The starting design is an 86-residue minibinder that lays its third helix against UPF0102 protein D778_02032, from Bacteroidota. Its second helix and the following loop add contacts with lysines on a target helix. Structures and binding changes alike are computed, not measured.

Target sequence: MAYHNELGEWGEQLATEYLLKKGYEILERNYFYDKAEVDIIAKTPTGDCIACVEVKTRNSDVFGDPHSFVSKGKIKLLVKAMDAYLVENDIPLETRFDIIAIIKNKSTEELTHYENAFYHF

Starting design: DELKEIAKIFEENKEKFDELLKKYGAKSKEIGEFSEKFLPKQKEWIDIVDKMPDDEEDEESQKLHFRTLQAVYYYKRKAEYILKNQ

Backbone model:
């Protein structure tokens, strides 16, 4: 069933547009490294760090706690993937790990951006 | 406990790195020589911190764990950048 793929792709596009509107620079989408895929890599509006953005999209109005959105094992893989990207592109900046959570159903379209969602500010 | 010790030693080296960079600049012999010594330590710390179990830690230890990992990677990239541009 392709519905989840379409919802996820729509959610990622909405997140991209949100970030652009907020002044982020989109550097990469769907970056794959080893066993990890980074949904969006974006430079923050201040230009002082690079955000790894995980996009979660659901058609129900319930998400649960933000700390449960990404496993600890996945976080380590994302840190490694971001390091590889920054080294490959000669970007000696810090990383920030964000989550964008989107609820989309017939009557609702809500987006919440959790900056530093994992452990850093 | 091992994580806290590594974080402390890393912080001391980070402060020295930042001091040398501020005082002498990114192209100086001083920061280059320190970066050459610092980089192998960064790689060692990455290996140690990455291998630490993460399912047994309380919330504060988890925060320290991932902050330390991010910081060690960041300063690894800074040291590499310095050496590349010597």
């Amino acid at each position: 069933m392709a519905y989840h793929n379409e919802l996820g792709e729509w959610g990622e596009q909405l997140a991209t547009e949100y970030l652009l509107k907020k002044g982020y620079e989109i550097l990469e989408r769907n970056y794959f490294y080893d066993k990890a895929e980074v949904d969006i890599i974006a430079k923050t509006p201040t230009g002082d760090c690079i955000a790894c953005v995980e996009v979660k999209t659901r058609n129900s109005d319930v998400f649960g706690d933000p700390h449960s959105f990404v496993s600890k094992g996945k976080i380590k893989l994302l840190v490694k993937a971001m390091d590889a990207y920054l080294v490959e592109n000669d970007i000696p900046l810090e990383t920030r790990f964000d989550i964008i959570a989107i609820i989309k159903n017939k009557s609702t379209e809500e987006l919440t951006h959790y900056e530093n969602a994992f452990y850093h500010f | 406990d091992e994580l806290k010790e590594i974080a402390k030693i890393f912080e001391e080296n980070k402060e020295k790195f930042d001091e040398l960079l501020k005082k002498y600049g990114a192209k100086s012999k001083e920061i280059g020589e320190f970066s050459e010594k610092f980089l192998p330590k960064q790689k060692e710390w990455i290996d140690i911190v990455d291998k630490m179990p993460d399912d047994e830690e309380d919330e504060e230890s988890q925060k320290l764990h991932f902050r330390t990992l991010q910081a060690v990677y960041y300063y690894k990239r800074k040291a590499e950048y310095i050496l590349k541009n010597q």

Every replacement is in the binder, and each mutant is built on the running best, initially this design.

Does Y74F+R77G at least match the starting design in predicted binding? No, it falls far short, with no reliable placement on the target. Binder R77 had formed a salt bridge with target D83 and lain against L86 and V87, while binder Y74 touched target L93 and E94. Glycine removes a side chain and tends to loosen helices, making it the likelier culprit, though neither replacement is tested alone.

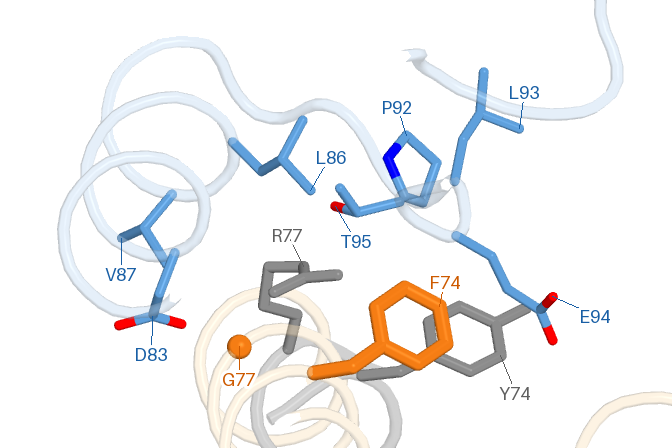
R77G and Y74F near target D83, L86, L93 and E94, with old side chains gray, new ones orange and target residues blue. Only one of the repeated predictions is pictured each time, with dashes for its possible hydrogen bonds; the text goes by what most predictions agree on, which may be fewer bonds.

True or false: D50K+D54E would boost predicted affinity. False; it goes down. Binder E54 gains a salt bridge with target K76, but backbone hydrogen bonds from binder positions 50, 52 and 54 disappear. The new K50 also sits near target K80, where like charges may repel.

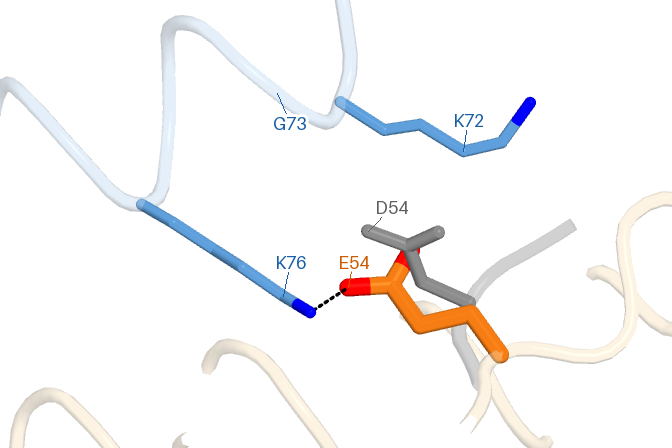
D54E beside target K72, G73 and K76.

Does D54V+Y81R outperform the running best in modelled binding? Yes, and both replacements carry forward. In the binder's loop, V54 rests against target K72, without the earlier hydrogen bond. On the third helix, R81 keeps tyrosine's contact with target P92 and adds a salt bridge to D90, a plausible source of the gain. Binder R67 also picks up a hydrogen bond to the backbone of target Y119.

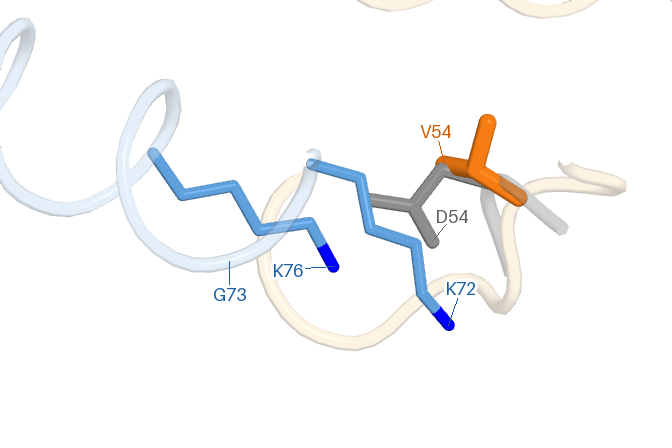
D54V beside target K72, G73 and K76.

Would dropping D50Y+M52D from the panel mean missing a better binder? No, predicted binding declines. Both positions keep their backbone hydrogen bonds to target K76, and the tyrosine even leans on target K76 and K80, so the contacts don't explain the loss.

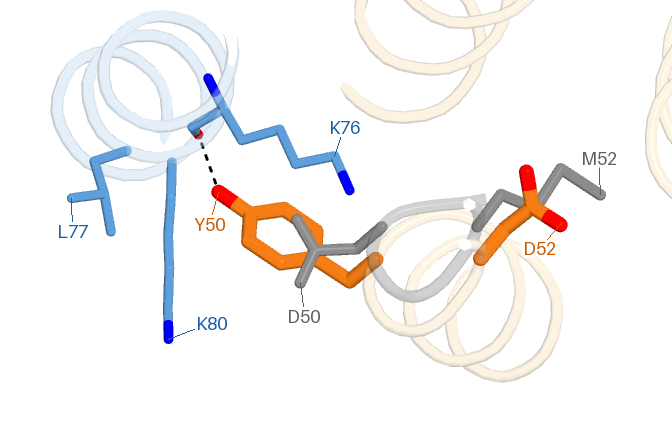
D50Y and M52D near target K76, L77 and K80.

Where does V54E+F66M stand against the running best? Behind it in predicted binding. Binder F66 had nestled among target I75, V79, F97, F118 and Y119; methionine reaches I75, K76 and Y119. Binder E54 adds a hydrogen bond to the backbone of target G73, but binder Q70 loses its bonds to target T95. Poorer coverage of the hydrophobic patch may contribute.

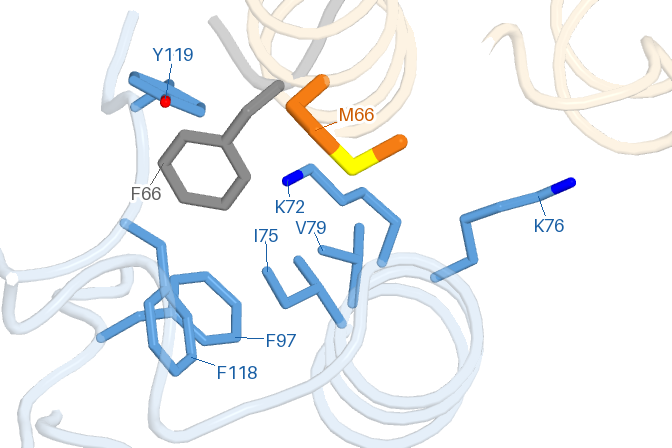
F66M among target I75, V79, F97, F118 and Y119.

I need a binder at least as good as the running best. Is F66V+Y73K predicted to clear that bar? No, it misses badly, and no dependable complex emerges. Binder F66 had covered the hydrophobic patch, and binder Y73 had lain across target V79 and D83. Losing both rings probably strips too much from the interface's center.

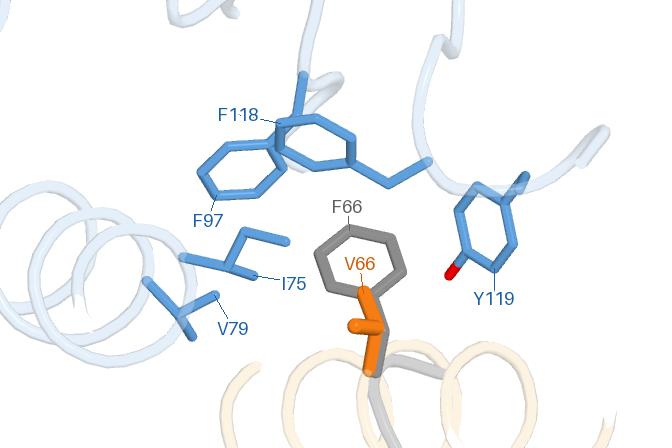
F66V, overlaid on the earlier design's pose, near target I75, F97 and Y119.

True or false: D50P+F66I would strengthen computed binding. False; it drops sharply, leaving the binder's position uncertain. Proline could distort the second helix where its backbone bonds to target K76, and isoleucine may fit the hydrophobic patch less well than a flat ring. Either or both could be responsible.

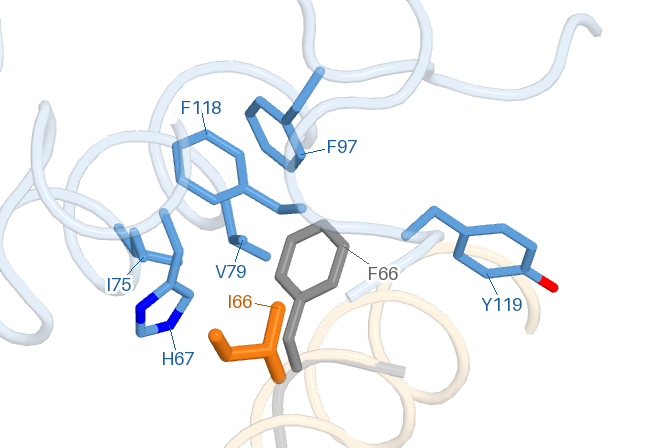
F66I among target I75, V79, F97 and Y119.

Is G32A+R67K expected to outperform the running best? No, they perform about alike, so neither replacement is kept. Binder position 32 has no lasting target contact either way. Lysine at 67 gives up arginine's hydrogen bond and packing with target Y119, suggesting these are dispensable.

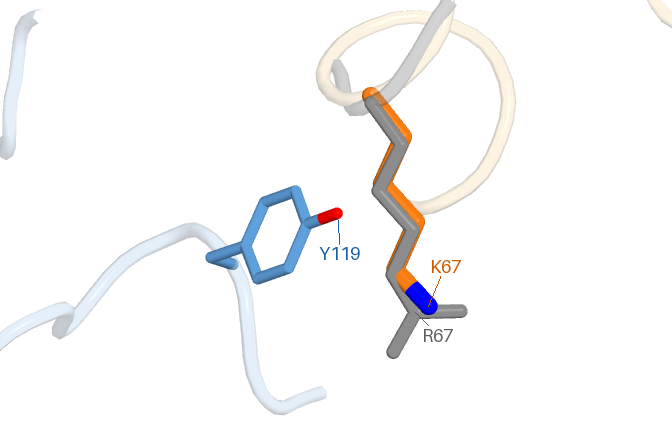
R67K beside target Y119.

Would skipping D50M+Q70I mean missing a better binder? Yes, it is predicted to bind better and becomes the running best. Binder M50 keeps the backbone bond to target K76 and lies along K76 and K80. Binder I70 gives up hydrogen bonds to target T95 but touches V79 and Y119 as well as F97, while binder F66 loses contact with target V79, F97 and F118. Isoleucine plausibly suits this greasy patch, though the credit can't be divided.

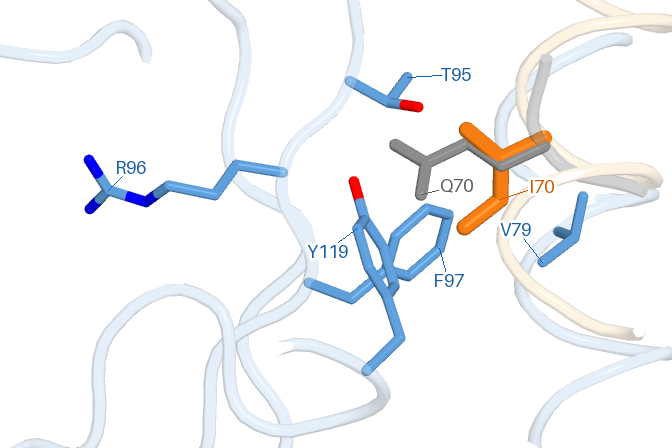
Q70I among target V79, T95, F97 and Y119.

How does I70V+Y74Q compare with the running best? It trails in predicted binding. The shorter valine meets target I75 and F118 instead of V79, F97 and Y119. Glutamine leaves target L93 and E94 for a hydrogen bond to N116. These new partners suggest that the helix shifts into a poorer fit.

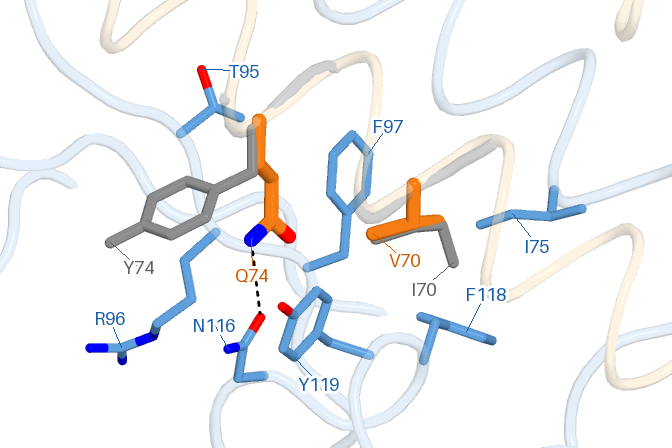
I70V and Y74Q near target I75, N116 and F118, with the old binder overlaid on the new pose.

Does V54R+E80D hold its own against the running best? No, predicted binding is far weaker, with no trustworthy arrangement of the pair. Binder V54 had touched target K72, where arginine could be repelled. Binder E80 only grazed target V87, but aspartate is less favorable in a helix and might also cost something.

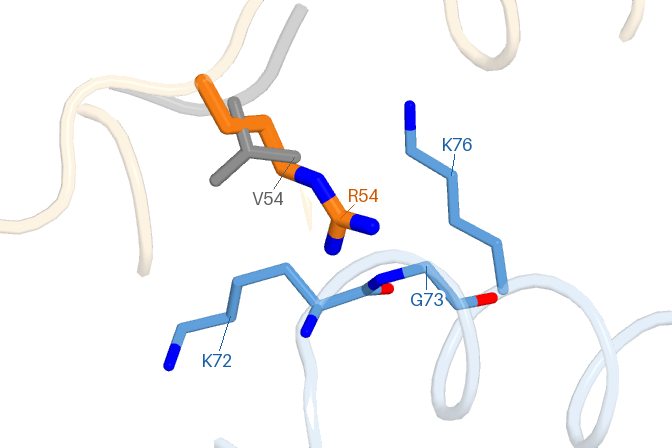
V54R, overlaid on the earlier design's pose, near target K72 and K76.

True or false: M50F+R81L would raise modelled affinity. False; it falls steeply, and the binder finds no convincing placement. Leucine cannot reproduce binder R81's salt bridge with target D90, and a rigid ring may follow target K76 and K80 less readily than flexible methionine.

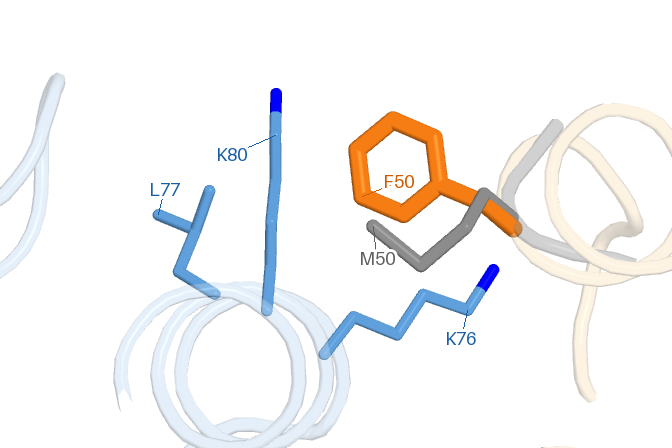
M50F, overlaid on the earlier design's pose, near target K76 and K80.

Does E5K+E15K beat the running best in predicted binding? No, they are about level, and the running best stays. Both positions lie on the binder's first helix and have no persistent target contact with either charge. Binder K63 loses a hydrogen bond to the backbone of target F121 at little apparent cost.

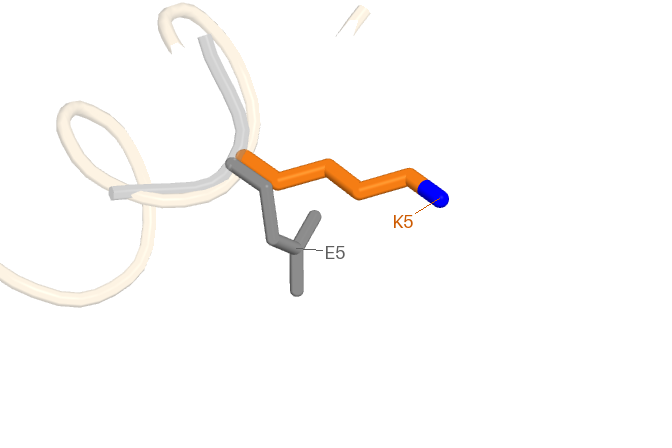
E5K, with no target residue close enough to draw.

Would leaving out E59Y+E80M cost us a better binder? No, predicted binding is about the same, and neither replacement is kept. Where the glutamates only brushed the target, tyrosine now rests on its H67 and Y119, and methionine on its V87. Binder R67 and I70 lose touch with target Y119 as binder Q62 and F66 gain it, so the changes may cancel out.

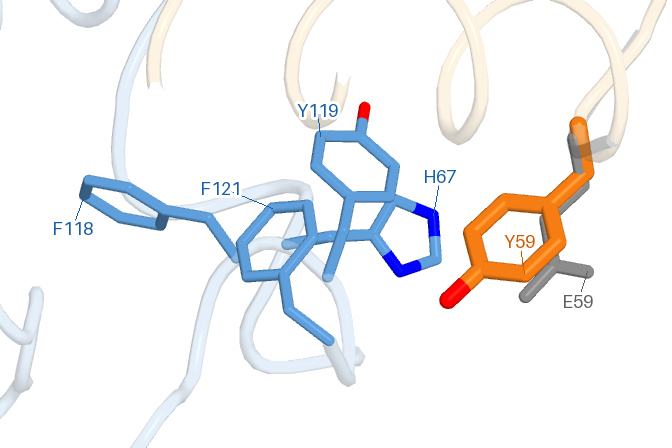
E59Y near target H67, Y119 and F121.

Where does G32K+E80K land relative to the running best? Behind it in computed binding. Binder position 32 still makes no regular contact, and binder position 80 still skims target V87. Small rearrangements around target F121 offer no clear explanation.

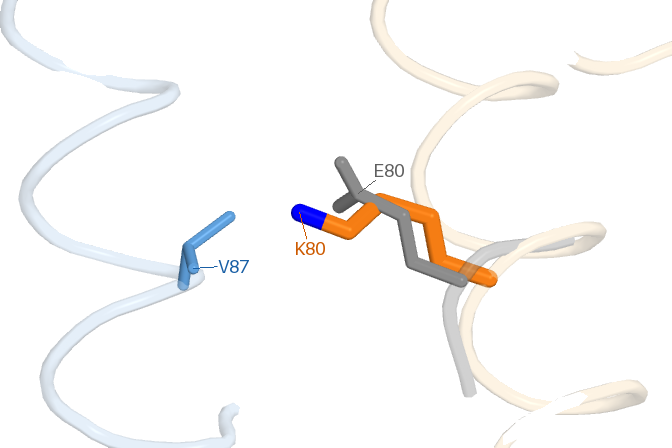
E80K beside target V87.

Can L69N+R77K at least equal the running best? No, it is predicted to be far worse, with no credible bound arrangement. Binder L69 had covered target V79, a nonpolar partner ill suited to asparagine. Lysine keeps binder R77's charge but may not reproduce its fit against target D83, L86 and V87.

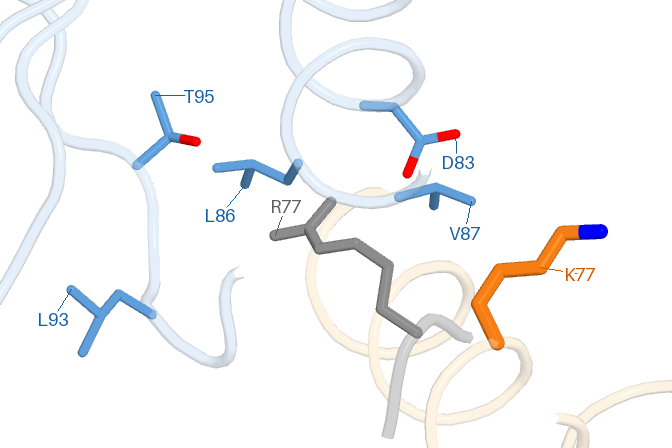
R77K near target D83, L86 and V87.

True or false: V49L+Y74D would boost predicted affinity. True, it goes up, and both replacements carry forward. Binder L49 gains a backbone hydrogen bond to target K76. Binder D74 bonds to both the backbone and side chain of target T95. It also sits near the like-charged target E94, but a new salt bridge from binder K78 to that glutamate may offset the repulsion.

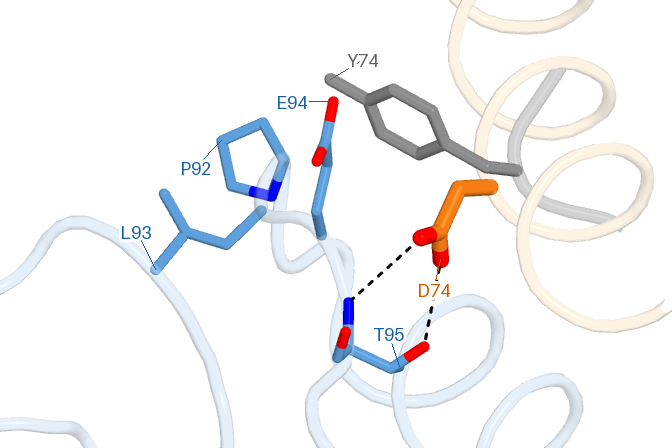
Y74D near target L93, E94 and T95.

Does I70E+E80Q outperform the running best in modelled binding? No, it underperforms. Binder E70 hydrogen-bonds to target T95 and Y119 but leaves V79, and binder D74 loses its own bonds to T95. Binder Q80, like the glutamate before it, hardly meets target V87, so a charge in the hydrophobic patch seems the likelier problem.

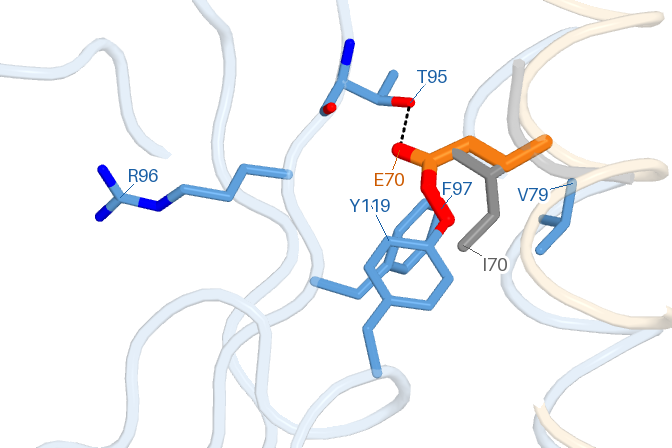
I70E among target V79, T95, F97 and Y119.

The best design overall carries V49L+D50M+D54V+Q70I+Y74D+Y81R. It is predicted to bind far better than the start, with a confidently modelled interface.

Final design: DELKEIAKIFEENKEKFDELLKKYGAKSKEIGEFSEKFLPKQKEWIDILMKMPVDEEDEESQKLHFRTLIAVYDYKRKAERILKNQ

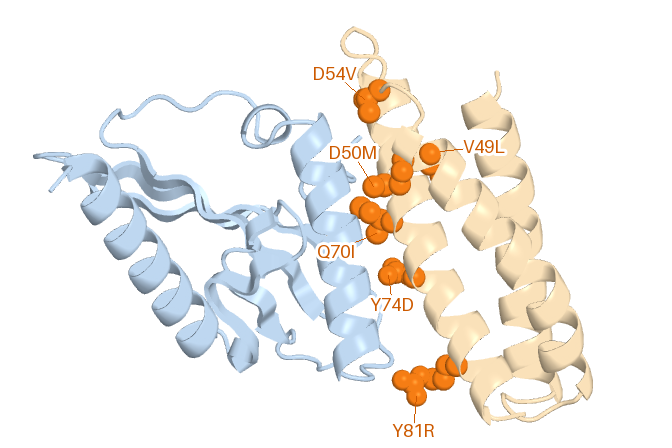
The final complex, with the target pale blue, the binder pale orange and side chains that differ from the start as orange spheres.

The predictions favor a binder helix with a hydrophobic center: F66 against target I75, L69 and Y73 against target V79, and I70 reaching target V79, F97 and Y119. Further along, they favor positive side chains, with binder K76 and R77 meeting target D83, binder K78 meeting target E94, and binder R81 and K84 meeting target D90. A short hydrogen-bond acceptor at binder position 74 suits target T95. The target's K72, K76 and K80 are met by backbone hydrogen bonds to K76 and by the nonpolar binder side chains M50 and V54.

Because replacements came in pairs, the warnings about single positions are inferences. The predictions disfavor losing the ring at binder position 66, shrinking or charging I70, making L69 polar, and giving up arginine at 77 or 81. They also argue against lysine, proline or an aromatic ring at binder position 50, and against a long charged side chain at 54.